# Reading a minibinder interface on a lipoyl-binding domain

The starting design is an 84-residue minibinder that lays two helices against its target, a lipoyl-binding domain-containing protein from Afipia felis.

Target: MTDLIVQPDLWITRMLPEGIIEKWLVADGATVASDDPVVDLRIENQLRRLKSPSPGRLTIYARPNSIVEPGTVIGRVDAP

Starting design: NSLVNALRTLMTELKNLYAYLLSLYERIEEIVEEIRARGGESEEDKADEAQNQRSLRHFARKMKEAEEAYREVKRMYEEAAANQ

Backbone model:
Amino acid sequence: MTDLIVQPDLWITRMLPEGIIEKWLVADGATVASDDPVVDLRIENQLRRLKSPSPGRLTIYARPNSIVEPGTVIGRVDAP
Amino acid sequence: NSLVNALRTLMTELKNLYAYLLSLYERIEEIVEEIRARGGESEEDKADEAQNQRSLRHFARKMKEAEEAYREVKRMYEEAAANQ
């Protein structure tokens, strides 16, 4: 099990500390490989694409347009 | 004058924060309208709309806070500039 975390280093200036989930690129419950793109975030008015940290089944916690901050856990990947 | 310059910089930063929050608010409003235009009655659409409304309320509150902060700093700036 590996958490999908919005890492703090995605923010450059920190003047604009909140972002949103723009869209998920895979469905809740999907099987993913390591480094598969899974979600687009909008942070500091730029899109940031996160990739799966491990292979497994993705569980999505946060819906599109949910608010994200540094450290927010937005899902997890459970090993097969 | 360093105080006046610092206050002017902070006013600019608060305007930028407000504009950013507004852009997120407006983006979410567009998505709400898109869901409404296509009927928006699936369970997934209902859950999305509930989240959209929570996020709209959040950003509206943050915009009001930024606006209030801007007004406070502007008052300080005008006082500092008058004493220059």

Nothing here is measured in a lab: the structures and the ranking of every change come from computer prediction.

Binder helix 1 runs from the target's M15–E18 loop across the strands carrying I20, E22 and R42. Helix 2 follows the target from R63 to I67 and reaches back to E18. Each variant is built on, and compared with, the template, meaning the best design so far.

## Where the two helices meet the target

I28H, in helix 1, ranks far worse than the template. The binder's isoleucine packs against target N65, whereas with histidine the complex cannot be modelled reliably. A flat, polar ring may be a poor substitute for an aliphatic side chain here.

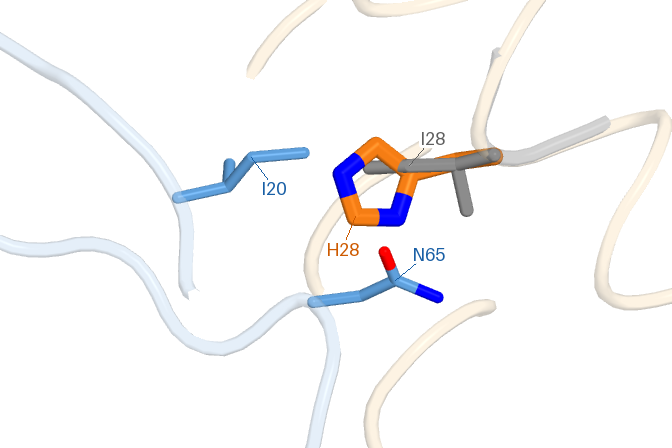
I28H laid onto the template's pose near target I20 and N65, with the old side chain gray, the new one orange and target residues blue. In every panel, a dashed line is a polar contact in that particular model; the text goes by what most predictions agree on, which may be fewer bonds.

D48E, in helix 2, underperforms badly in silico. Binder D48 forms a salt bridge with target R63, but glutamate only grazes that arginine. Binder A47 also leaves R63, and the links from binder Q51 and K62 to target S66 and E18 disappear. The charge is unchanged, so the extra methylene probably misplaces the carboxylate.

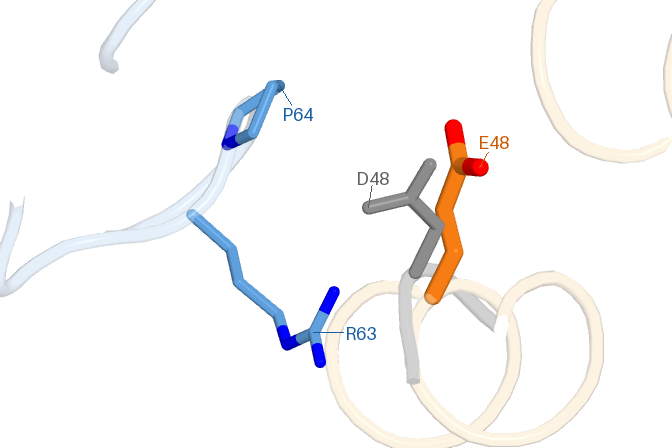
D48E beside target R63 and P64.

Y20R also ranks much worse. This helix 1 tyrosine lies against target L16, E44 and N45 and hydrogen-bonds to the backbone of target E18 and E44. Arginine retains only the L16 contact. Binder L21 and S23 pick up target L16 and N45, while helix 2 loses contacts. A flexible cation apparently cannot replace a rigid ring with a well-placed hydroxyl.

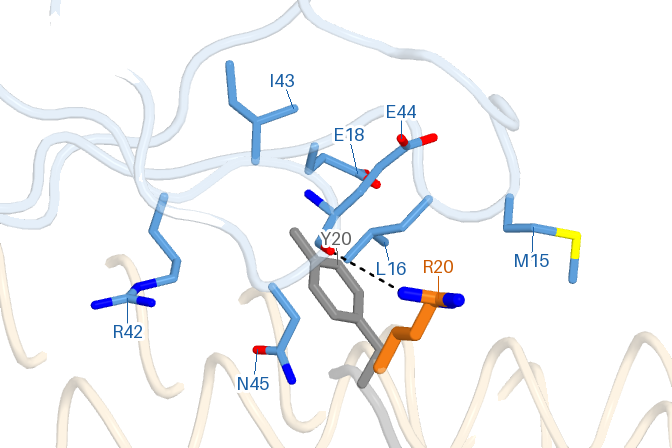
Y20R among target L16, E18, E44 and N45.

L17W, about a turn away, ranks level with the template. The binder's leucine scarcely reaches target M15 and L16, while tryptophan packs on L16 and hydrogen-bonds to E18. Binder F59 gains contact with E18 as binder H58 loses it, so gains and losses may cancel. The change is not kept.

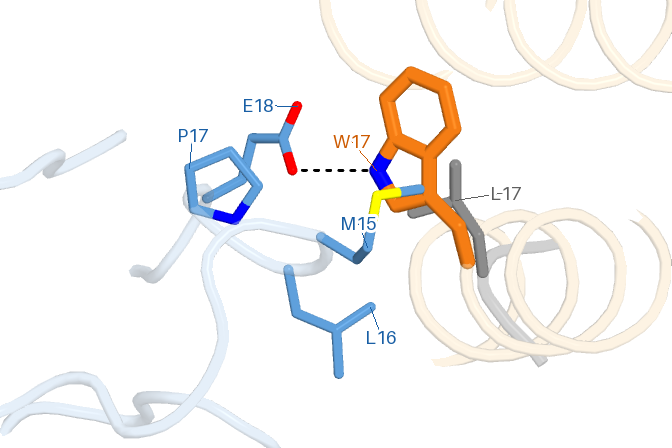
L17W along the target loop from M15 to E18.

## Polar contacts and the packing around them

Together, L17V and S55D rank far worse. The binder's L17 makes little contact, but its S55 hydrogen-bonds to the backbone of target N65. Aspartate would put a charge there, and valine suits helices less than leucine does. No dependable pose emerges, and the two effects cannot be separated.

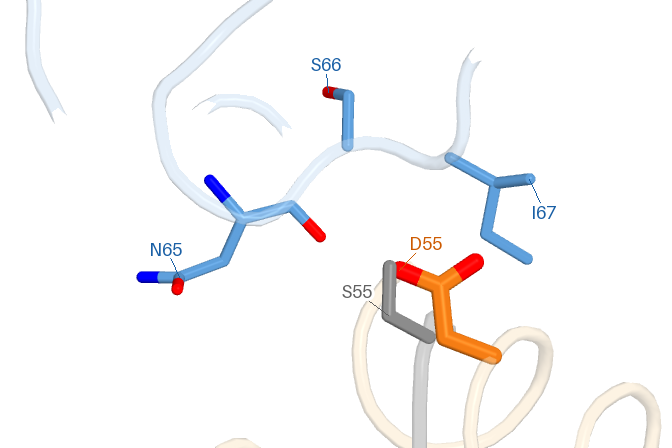
S55D near target N65, S66 and I67.

With Q51L, the design underperforms by a wide margin. Binder Q51, in helix 2, rests against target R63 and S66 and hydrogen-bonds to S66. The variant's placement is uncertain, but leucine has no polar side-chain group, which suggests that the amide matters as well as the bulk.

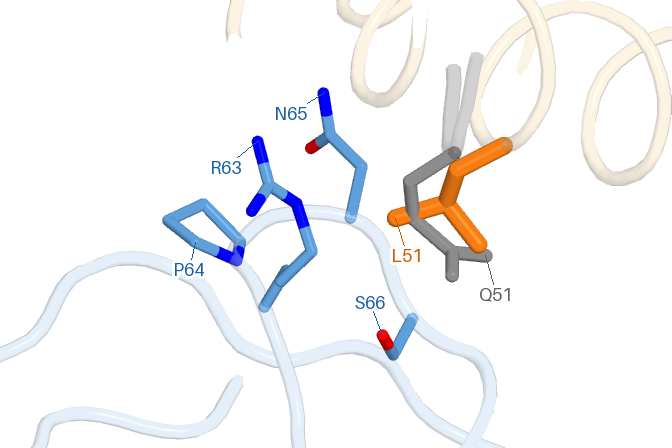
Q51L beside target R63 through S66.

Pairing D48E with H58N ranks much worse, with no trustworthy model of the complex. In the template, binder D48 pairs with target R63, while H58 hydrogen-bonds to target E18 and packs on E18 and I67. D48E is already very costly alone, so this says little about asparagine at 58.

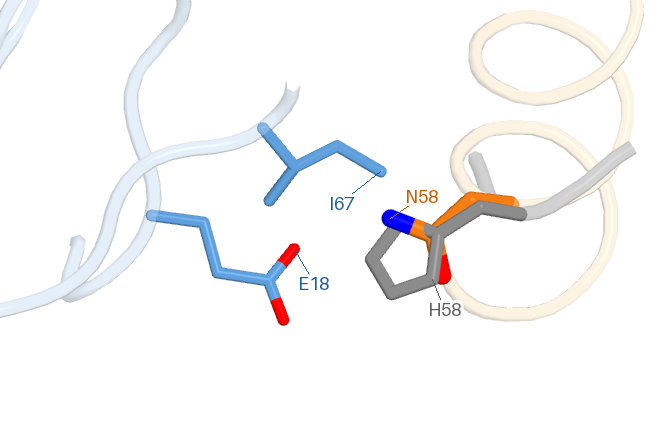
H58N laid onto the template's pose near target E18 and I67.

L24G underperforms severely. Binder L24, in helix 1, covers target I20 and lies against R42, and without it the pose is unresolved. Glycine removes the hydrophobic side chain and tends to loosen helices, and either effect could account for the drop.

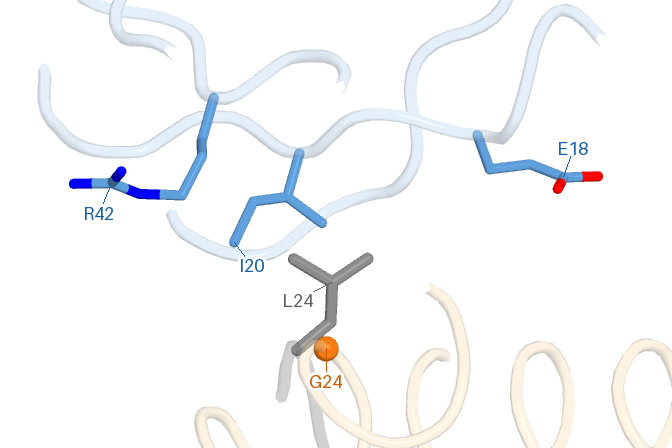
L24G opposite target E18, I20 and R42.

The combination of E13Q and N52L ranks far worse. Binder E13 touches target M15, and binder N52 hydrogen-bonds to target N65. Leucine cannot make that side-chain bond, a plausible cost, but with two changes and no reliable pose the cause stays open.

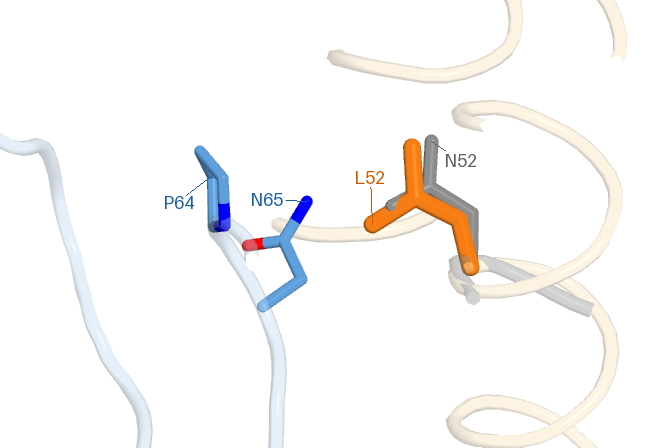
N52L laid onto the template's pose beside target P64 and N65.

## The charged edges of the site

L17R outperforms the template in silico. Where the binder's leucine hardly reaches the target loop, arginine packs on L16, hydrogen-bonds to the M15 backbone and forms a salt bridge with E18. Target E18 also changes partners, leaving binder H58 and K62 for Y20 and F59. Tryptophan reaches L16 and E18 without benefit, so the positive charge or the backbone bond probably makes the difference. This variant becomes the template.

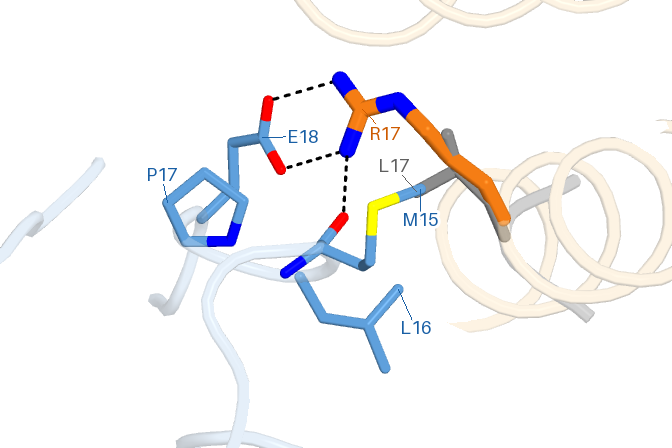
L17R against target M15, L16, P17 and E18.

R27E with Q51D ranks far worse than this new template. Binder R27, in helix 1, pairs with target E22 while sitting near the like-charged R42. Glutamate reverses matters, pairing with R42 and approaching E22. Meanwhile, binder D51 gives up glutamine's contacts with target S66 and forms a salt bridge with R63, which loses its contacts with binder E44 and A47. New salt bridges can come at the expense of existing ones, though neither change can be blamed alone.

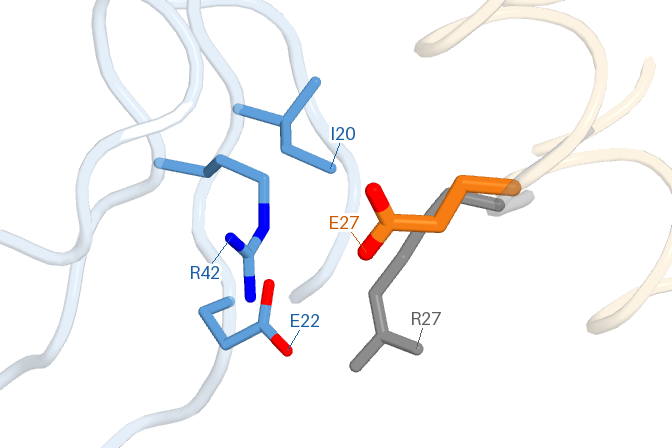
R27E near target I20, E22 and R42.

N52D underperforms heavily. The binder's asparagine hydrogen-bonds to target N65, but aspartate merely brushes it, and binder E44 and A47 again let go of target R63. The two side chains are nearly the same shape, so losing the amide donor or adding a negative charge is the likely cause.

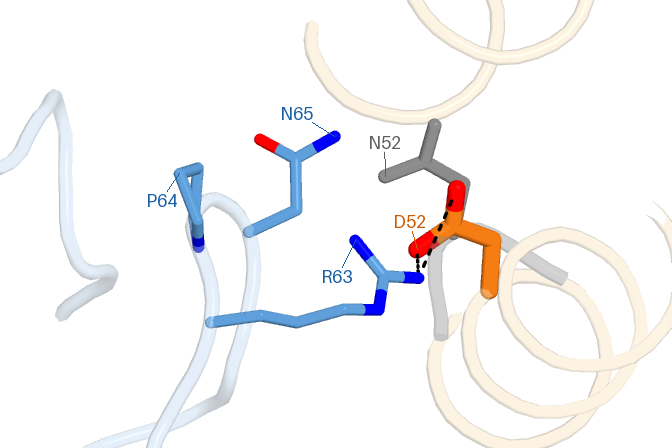
N52D near target R63, P64 and N65.

## Around target N65, I67 and E18

I28L ranks about the same as the template and is not carried forward. Leucine packs on target N65 as isoleucine does. Binder N52 adds packing on N65, while binder L24 loses target I20 and the hold on target R63 thins. Set beside the histidine result, this suggests that position 28 prefers an aliphatic side chain but tolerates different branching.

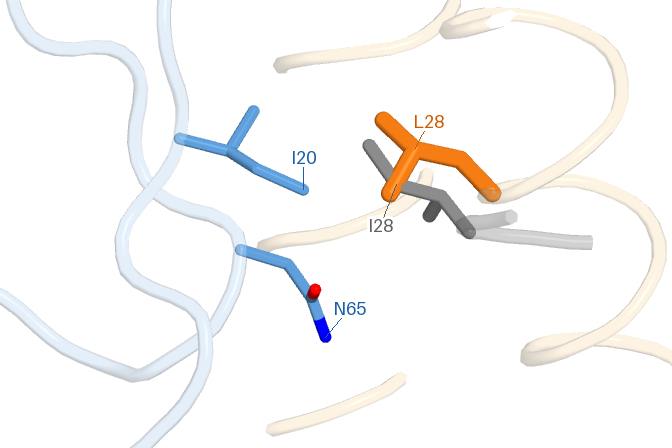
I28L beside target I20 and N65.

R27G plus S55F ranks much worse, and the complex has no settled pose. Glycine removes the binder's salt bridge to target E22. Phenylalanine replaces a small serine that, in this template, bonds to the target's N65 backbone and touches I67. Lost charge pairing, a looser helix or crowding could each contribute.

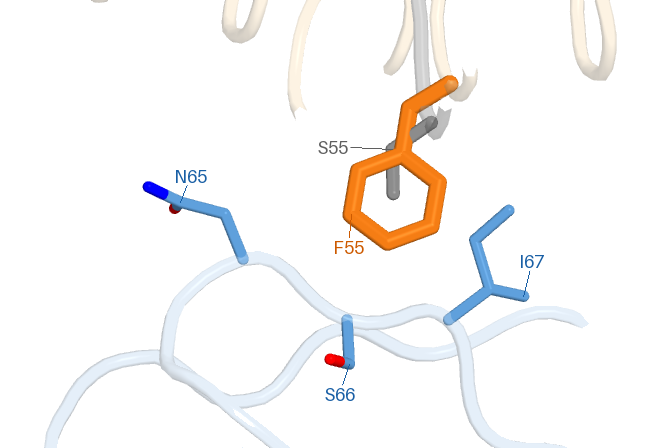
S55F facing target N65, S66 and I67.

I31Q and H58Y together rank better, and both enter the template. Binder position 31 only skims target N65 with either side chain. At 58, histidine packs on target I67 alone, whereas the longer tyrosine covers both I67 and E18 and hydrogen-bonds to E69. Binder S55 loses its I67 contact. The new contacts point toward tyrosine as the source of the gain, but no variant isolates it.

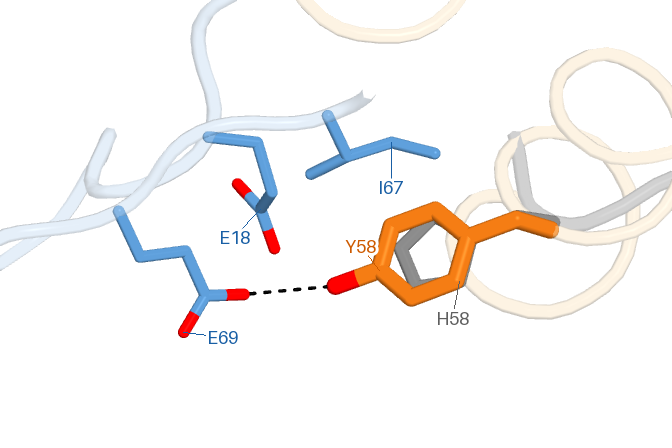
H58Y with target E18, I67 and E69.

R17L, which restores the starting residue, underperforms the updated template. The arginine's salt bridge to target E18, bond to the M15 backbone and packing on L16 give way to a glancing touch. Binder Y58 and K62 form polar links to E18, and binder Q31 bonds to target N65, but these apparently fail to compensate. R17 stays.

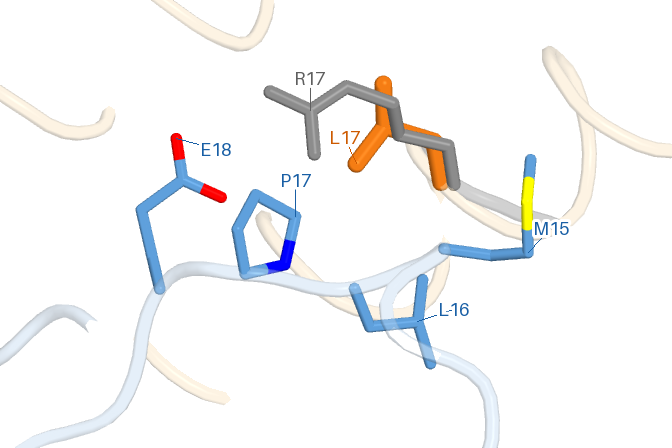
R17L beside the target loop from M15 to E18.

## The assembled interface

The best design carries L17R, I31Q and H58Y. It ranks far better than the start, and its interface is predicted with confidence.

Final design: NSLVNALRTLMTELKNRYAYLLSLYERIEEQVEEIRARGGESEEDKADEAQNQRSLRYFARKMKEAEEAYREVKRMYEEAAANQ

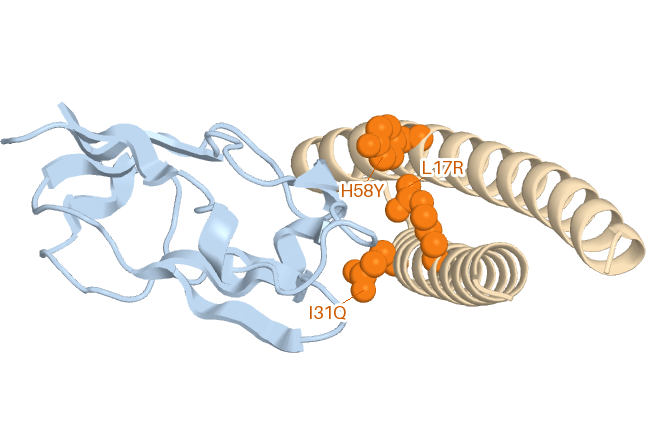
The whole final complex, with the target pale blue, the binder pale orange and the side chains that differ from the start as orange spheres.

On binder helix 1, the predictions favor arginine at 17, reaching target E18 and the M15 backbone, and tyrosine at 20, combining packing with backbone hydrogen bonds. They favor aliphatic side chains at 24 and 28, against target I20 and N65. Binder R27 pairs with target E22, although it is only ever changed alongside another residue.

On helix 2, the predictions favor short, acidic D48 at target R63, supported by binder E44 and A47. The neutral amides Q51 and N52 supply hydrogen bonds to target S66 and N65, and small S55 meets the N65 backbone. Aromatic Y58 and F59 cover target E18 and I67, with the tyrosine reaching E69. The support for S55 and Y58 comes from paired changes, and F59 is untested.

The changes to avoid, by these predictions, are arginine at binder position 20, glycine at 24, histidine at 28, a longer acid at 48, leucine at 51 and aspartate at 52. The modelled interface is sensitive to side-chain length and hydrogen-bonding groups, and its gains come with longer side chains at the edge of the site, around target E18, while the central contacts largely stay in place.